Fitting an antibody to a charged sheet on POT1C

A surface that mixes charges with exposed hydrophobic groups poses a double problem: a binder must cover the nonpolar atoms while replacing the water it strips from the polar ones. This site on Protection of telomeres protein 1c (POT1C) from Arabidopsis thaliana is such a surface, with arginines and lysines lying beside aromatic and aliphatic side chains on strands and loops. The binder is an antibody Fv. All structures and outcomes here come from computational prediction, and none is measured.

Target sequence: MAKKRDSPKLIKIKDAIKLINQEVSLIGIVLEQREPKQCRNNDWICTLRIIDDTYPSPGLTVNVYSRTLEQLPQIKNHDDMILFTRIKMQTFDSGKRVNAACSRWVSSFALFEGEDLILHADEDTSAVFVWDGTDAPPASILAK

Starting design: VH: QLQLQESGPGLVKPSETLSLTCTVSGDSISSSSYNWGWIRQPPGKGLEWIGEIYHSGSTYYNPSLKSRVTISVDTSKNQFSLKLSSVTAADTAVYYCARETTWDEYFGDYWFDYWGQGTLVTVSS VL: SYVLTQPPSVSVAPGQTARITCGGNNIGYTSVHWYQQPPGQAPVVVVFRDNDRPSGIPERFSGSNSGNTATLTISRVEAGDEAVYYCQVYDSSSDHYVFGGGTKLTVL

Structure prediction before any mutation:
């Protein structure tokens, strides 16, 4: 019997940038958010730059898509953390630059704001949890 | 390395069809990474987007010109073409072909990263 | 139809900073691209996606975009920067690309 996605297998950003055209799951600190833009099809996009301990510079650009402006990640604090699930690694500029796409079809994200975490997931969860910042997020969150 | 070169008649009579070809060197016109567009500039005036053709073959045109414009591709010659029918003196301009690129096809935000040198087309009897 | 408004001309002294504006309703919700056209030459993109630069464009070219105004900033202006500058966006209401009217930069 074919198995649905059990839990995201987290990898580090340094390893993710080598996995072009593959879906990955990762967690990072949000250093930058560009202003939201409206897409040609009237969907919305915001662009984040995230880092982790393996890739503190220049950071990974992640494009997050939603149907509405309100469904985009709402970054409120300096150094908020974000968990991405099943984002697609891509290249642009003739292969010279790497970014990732958080689609509204198969991807999801969870945003951690200080001690009051807020989860925003497009596909199968919107649970709120508190992450203490030690290692990977709790397995129960990752299983979702 | 990439070159775009416009070619075609420099003089076209009113009511006839303006026909131009852009020859692409150093890249494949069928590459899924790029689309191909035409922009014009009347003497002493600004830039006006005419239209584009996607690598898929889909075309999109400036609404003000749409009834008169056809853009097509010939992959065997690595060329794309512009036809503008029923021209008048107002269609006198320098015509540029350009490569269009995006960082994300879903977003659909394209800019023109390489331009041809342009060719002047004069509409006159 | 969507209209982009640029000043017809801007004059600056060499070494000073030039700011060229591109006005449009809610332009901050669309990406703005900037082209330089030297006299008698084809346009060249100098800034794309509001504030990104192509390889080979010096850091003194930068951009910003928020609200109803996008701005191309050229610091330490040189005589070689003398050109017409165009902004460009995508207009989702008419599904086509729009250029501003152009701004002639004169270096005095």
């Amino acid at each position: 019997m074919a198995k649905k996605r059990d839990s995201p297998k987290l990898i580090k950003i340094k390893d993710a940038i080598k996995l072009i055209n593959q879906e990955v799951s990762l967690i990072g600190i949000v250093l930058e958010q560009r202003e939201p833009k409206q897409c040609r099809n009237n969907d919305w996009i915001c662009t984040l730059r995230i880092i982790d301990d393996t890739y503190p510079s220049p950071g990974l650009t992640v494009n997050v898509y939603s149907r509405t402006l309100e469904q985009l990640p709402q970054i409120k604090n300096h150094d908020d953390m974000i968990l991405f699930t099943r984002i697609k690694m891509q290249t642009f500029d003739s292969g010279k630059r790497v970014n990732a796409a958080c689609s509204r079809w198969v991807s999801s994200f969870a945003l951690f704001e200080g001690e009051d975490l807020i989860l925003h997931a497009d596909e199968d969860t919107s649970a709120v949890f508190v992450w203490d910042g030690t290692d990977a997020p709790p397995a129960s969150i990752l299983a979702k | 390395q990439l070159q775009l070169q416009e070619s075609g008649p420099g003089l076209v009579k009113p009511s006839e069809t303006l026909s131009l070809t852009c020859t692409v060197s150093g890249d494949s016109i069928s590459s899924s990474s790029y689309n191909w567009g035409w922009i014009r500039q009347p003497p002493g005036k600004g830039l006006e987007w005419i239209g584009e053709i996607y690598h898929s073959g889909s075309t999109y045109y400036n609404p003000s010109l749409k009834s008169r414009v056809t853009i097509s591709v010939d992959t065997s010659k690595n060329q794309f073409s512009l036809k503008l029918s029923s021209v008048t003196a107002a269609d006198t301009a320098v015509y540029y072909c350009a490569r269009e690129t995006t960082w994300d096809e879903y977003f659909g935000d394209y800019w023109f990263d390489y331009w041809g040198q342009g060719t002047l087309v004069t509409v006159s009897s | 139809s969507y209209v982009l408004t640029q000043p017809p001309s801007v004059s600056v002294a060499p070494g000073q900073t030039a700011r060229i504006t591109c006005g449009g309703n809610n332009i901050g919700y669309t990406s703005v691209h900037w082209y330089q056209q030297p006299p008698g030459q084809a346009p060249v993109v100098v800034v794309f996606r509001d504030n990104d630069r192509p390889s080979g464009i010096p850091e003194r070219f930068s951009g910003s975009n928020s609200g109803n105004t996008a701005t191309l900033t050229i610091s330490r202006v040189e005589a070689g920067d003398e050109a017409v500058y165009y902004c460009q966006v995508y207009d989702s209401s008419s599904d086509h690309y729009v250029f501003g009217g152009g701004t002639k930069l004169t270096v005095l």

Numbering is sequential along each chain. Antibody residues are marked heavy or light, and unmarked residues belong to the target. At the start, heavy Trp103 and Phe107 in CDR-H3 cover Ile45 and its neighbours, while heavy Glu52, light Asp50 and light Asp52 pair with Arg40, Lys37 and Arg34, respectively. Each variant is made from and compared with the incumbent, the best design so far.

Given heavy Y34H, the variant is expected to roughly equal the incumbent in binding the target. The CDR-H1 tyrosine hydrogen-bonds to Ser94, whereas the shorter histidine finds no lasting partner. New contacts from heavy Asp104 and Tyr106 may offset the loss. The starting design remains the incumbent.

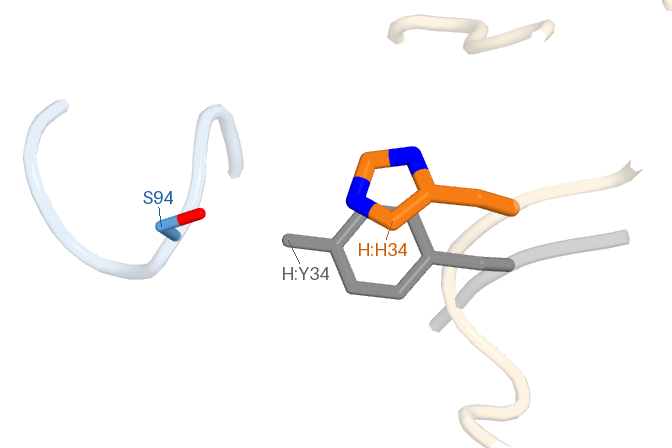
Heavy Y34H beside Ser94, with the old side chain in gray, the new one in orange and the target in blue. Here and below, any dashes link polar atoms that lie close in one sampled model; the discussion ignores those that don't recur across predictions.

Introducing heavy W103Q greatly increases predicted affinity. The tryptophan lies against Ile45, Asn63 and Phe92. Glutamine gives up that packing for a hydrogen bond to Tyr65 and a backbone hydrogen bond to Asn99, and nearby heavy Arg99, Asp104 and Glu105 gain contacts. Removing the bulky indole plausibly lets CDR-H3 settle better on the sheet. This variant becomes the incumbent.

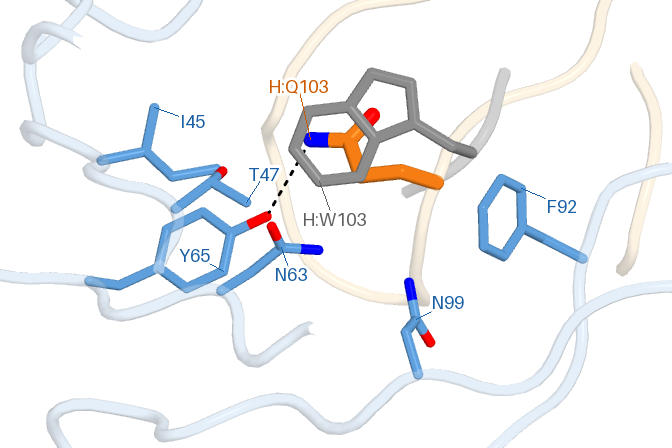
Heavy W103Q among Ile45, Asn63, Tyr65, Phe92 and Asn99.

With heavy E105L and light R53Q, the antibody is predicted to bind less avidly. The CDR-H3 glutamate forms a salt bridge with Lys88, which leucine cannot replace, and the CDR-L2 position loses its backbone hydrogen bond to Arg97. The pose also shifts, and heavy Glu52 parts from Arg40. Lost charge pairing is a likely cost, though neither mutation can be blamed alone. Both are dropped.

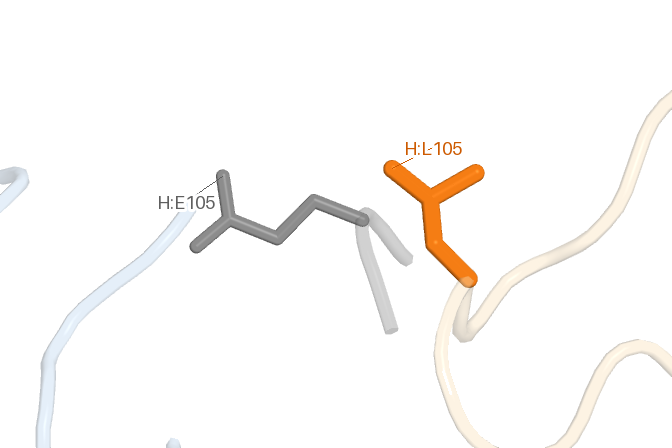
Heavy E105L, with the old binder laid onto the new pose.

Heavy T102R and light N51M leave the antibody about as potent a binder as the incumbent in the model. Heavy residue 102 only grazes Phe92, whether threonine or arginine. In CDR-L2, methionine rests against Arg34, which asparagine hardly reaches, but it offers no countercharge. Contacts elsewhere come and go, and the pair is not kept.

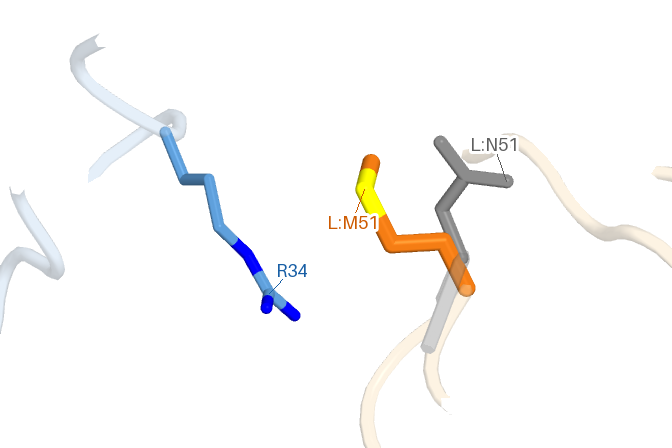
Light N51M next to Arg34.

For light R49Y with light N51E, the predicted call is far better. The original arginine places a positive charge close to Arg34. Tyrosine removes it, preserves the backbone hydrogen bond to Arg34 and a hydrogen bond to Thr47, and lies against both residues and Lys37. The glutamate adds packing and a salt bridge to Arg34. Together they appear to turn repulsion into attraction, although their shares cannot be separated. Both pass into the new incumbent.

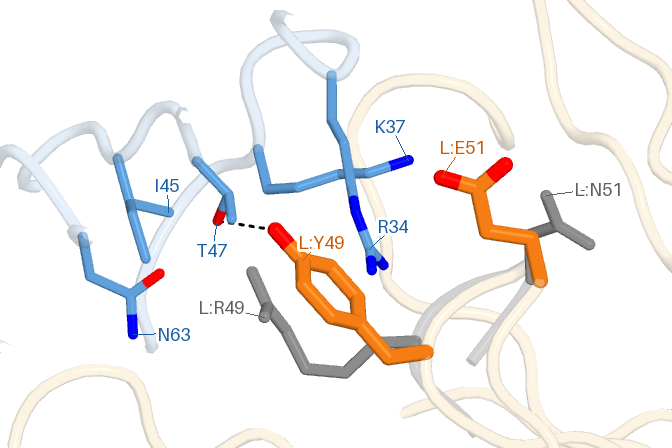
Light R49Y and N51E with Arg34, Lys37, Ile45, Thr47 and Asn63.

Given heavy Q103L, the variant is expected to bind about as well as the incumbent. In this background the glutamine hydrogen-bonds to Asn63 and touches Phe92. Leucine keeps only the backbone bond to Asn99, but heavy Asp104 takes over the bond to Asn63, perhaps compensating. Glutamine stays.

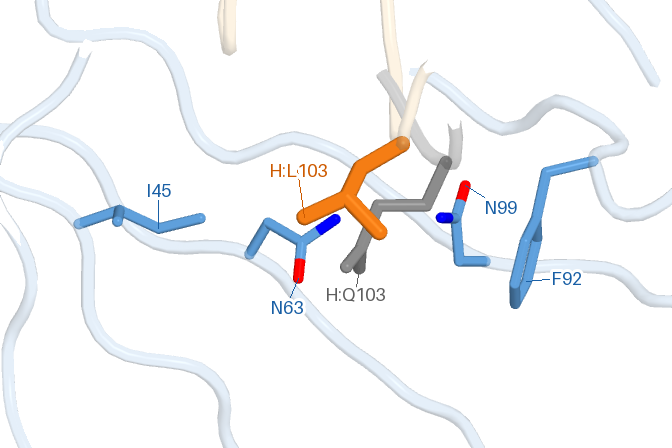
Heavy Q103L near Ile45, Asn63, Phe92 and Asn99.

Introducing heavy Q103W decreases predicted affinity. Tryptophan retains the glutamine's partners and also reaches Arg34, Thr47 and Thr61. Meanwhile heavy Tyr106 loses its packing against Trp105, heavy Phe107 against Tyr65, and light Tyr49 against Lys37. The contacts alone do not explain the result, but the indole may be too large to sit comfortably, however much it touches. The incumbent stands.

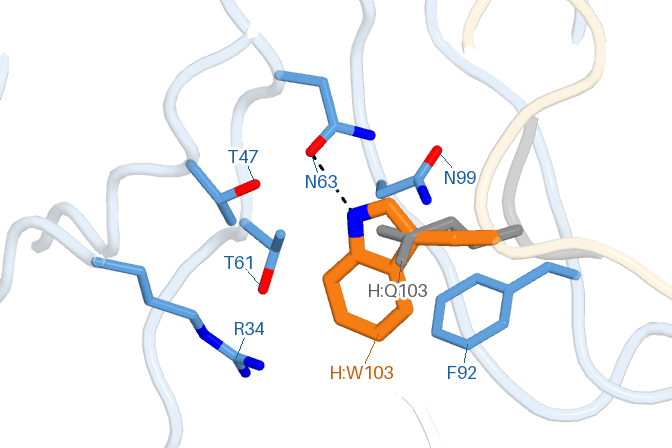
Heavy Q103W among Arg34, Thr47, Thr61, Asn63, Phe92 and Asn99.

With light D52Q, the antibody is predicted to bind far less avidly. The CDR-L2 aspartate forms a salt bridge with Arg34, while the neutral glutamine makes no stable contact. The pose shifts, and CDR-H3 loses interactions with Tyr65 and Asn99 even as it forms others. This single mutation suggests that the salt bridge helps to position the whole Fv. Aspartate is retained.

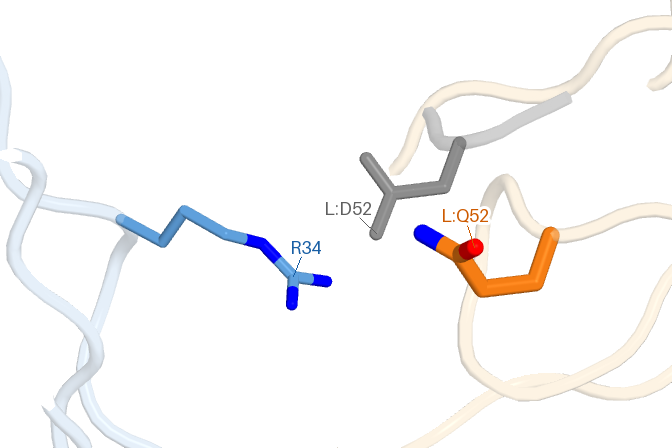
Light D52Q beside Arg34.

Heavy N35F and light P54Y leave predicted binding potency about level with the incumbent's. Heavy residue 35, in CDR-H1, has no persistent contact in either form. At light 54, proline skims Arg97, and tyrosine merely skims Asp93 as well. Aromatic rings seem to add little this far from close packing, and neither is carried forward.

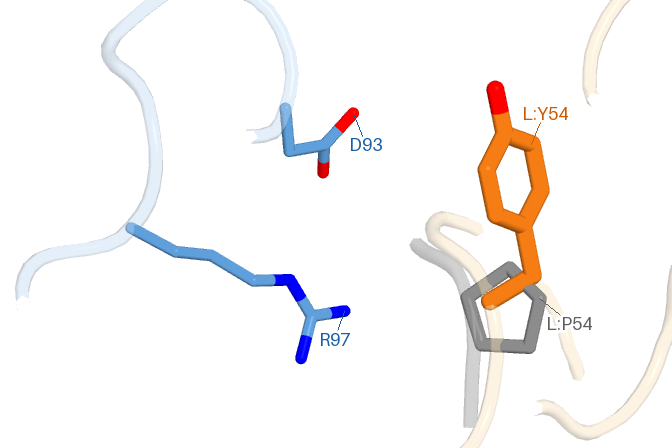
Light P54Y near Asp93 and Arg97.

For heavy R99S with heavy G108W, the predicted call is far worse. In the incumbent, these CDR-H3 residues make only glancing contact with Ser94 and Arg40, respectively. The variant cannot be placed reliably on the target, so there are no new contacts to interpret. The loop may need glycine's small size and flexibility, arginine's support, or both. The incumbent is unchanged.

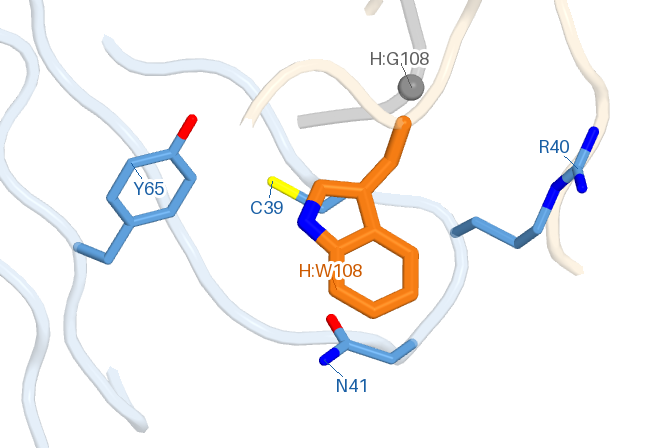
Heavy G108W with Cys39, Arg40, Asn41 and Tyr65.

Given heavy Q103F, the variant is expected to surpass the incumbent in binding the target. Phenylalanine gives up the hydrogen bond to Asn63 but covers Ile45, Asn63 and Phe92 and keeps the backbone bond to Asn99. Heavy Phe107 and light Tyr49 lose some packing, as they do with tryptophan, so those losses do not distinguish the two. A single flat ring probably fills this patch better than leucine or glutamine without the bulk of an indole. This variant becomes the incumbent.

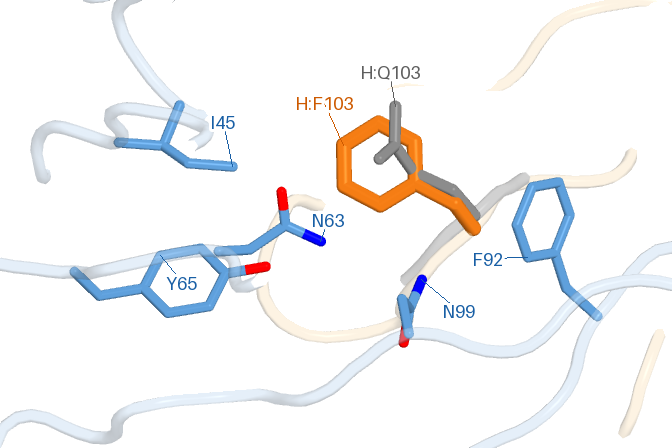
Heavy Q103F among Ile45, Asn63, Tyr65, Phe92 and Asn99.

Introducing light R53S leaves predicted affinity essentially unchanged. The backbone hydrogen bond to Arg97 survives with serine, so it apparently does not need the long, charged side chain. Its earlier loss with glutamine may reflect the shifted pose of that double mutant. Arginine stays.

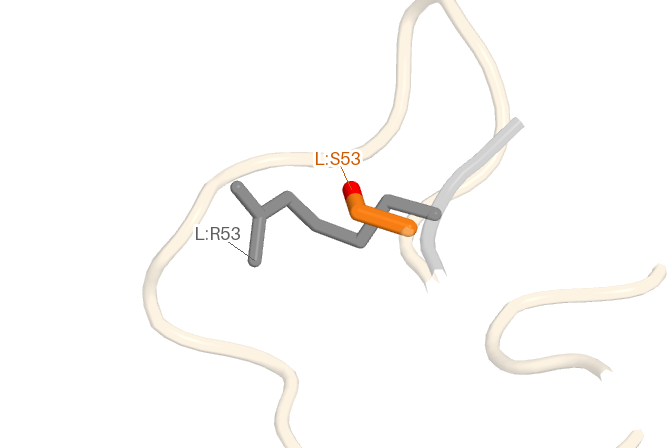
Close-up of light R53S.

With light G28D, the antibody is expected to bind much as before. Both glycine and aspartate at this CDR-L1 position make a backbone hydrogen bond to Lys37. The carboxylate forms no salt bridge, which suggests that being near a lysine is not enough. The mutation is not adopted.

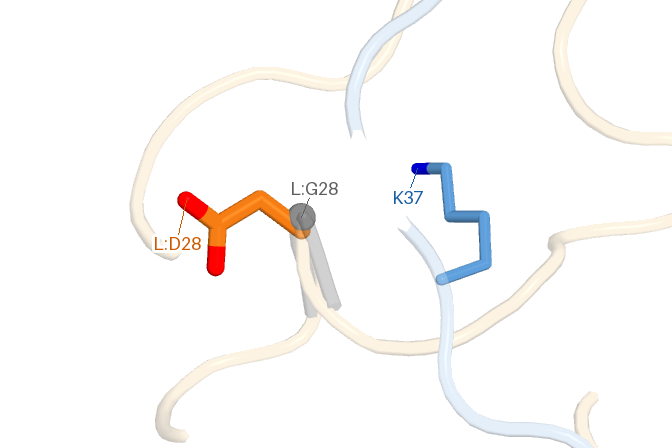
Light G28D beside Lys37.

Heavy F107M and light Y49Q are predicted to render the antibody a far less potent binder than the incumbent. Methionine preserves the phenylalanine's contacts with Cys39, Ile45 and the Arg40 backbone, and adds Lys37. Glutamine loses the tyrosine's packing and hydrogen bonds at Arg34 and Thr47. The heavy Glu52 salt bridge to Arg40 and the heavy Phe103 bond to Asn99 also disappear. The contacts point toward the light-chain mutation, but neither is tested alone. Both are rejected.

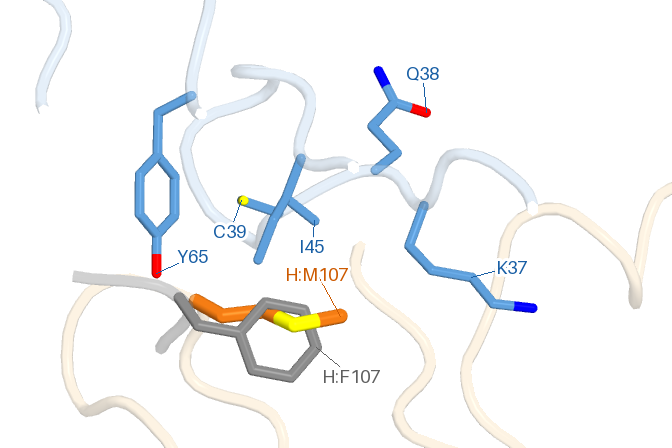
Heavy F107M with Lys37, Gln38, Cys39, Ile45 and Tyr65.

The best design overall carries heavy W103F, light R49Y and light N51E. It is predicted to bind far better than the start, with a confidently modelled interface.

Final design: VH: QLQLQESGPGLVKPSETLSLTCTVSGDSISSSSYNWGWIRQPPGKGLEWIGEIYHSGSTYYNPSLKSRVTISVDTSKNQFSLKLSSVTAADTAVYYCARETTFDEYFGDYWFDYWGQGTLVTVSS VL: SYVLTQPPSVSVAPGQTARITCGGNNIGYTSVHWYQQPPGQAPVVVVFYDEDRPSGIPERFSGSNSGNTATLTISRVEAGDEAVYYCQVYDSSSDHYVFGGGTKLTVL

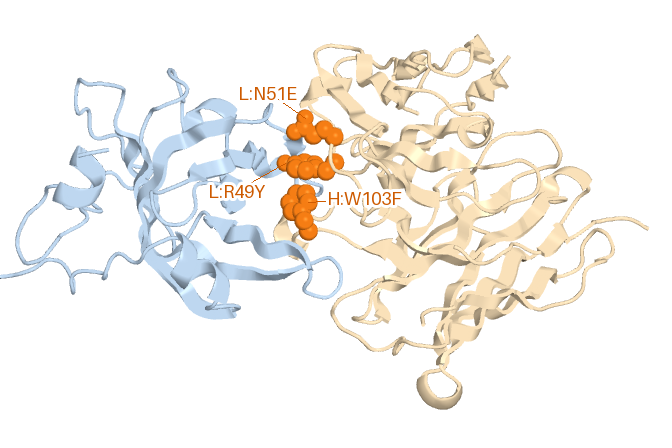
The final complex, with the target in pale blue, the antibody in pale orange and the side chains that differ from the start as orange spheres.

The predictions favor acidic side chains that pair directly with the target's basic residues: light Glu51 and especially light Asp52 at Arg34, light Asp50 at Lys37, and heavy Glu52 at Arg40. They also favor well-fitted aromatic rings. At heavy 103, phenylalanine over Ile45 and Phe92 ranks first, glutamine and leucine next, and tryptophan last. Light Tyr49 lies against Arg34 and Thr47, and heavy Phe107 against Cys39 and Ile45, although the evidence for these two and for light Glu51 comes from paired mutations.

The same predictions argue against placing a positive charge beside Arg34, removing established salt bridges, or changing heavy Arg99 and Gly108 together to serine and tryptophan. Extra bulk or charge that finds no close partner brings no expected gain.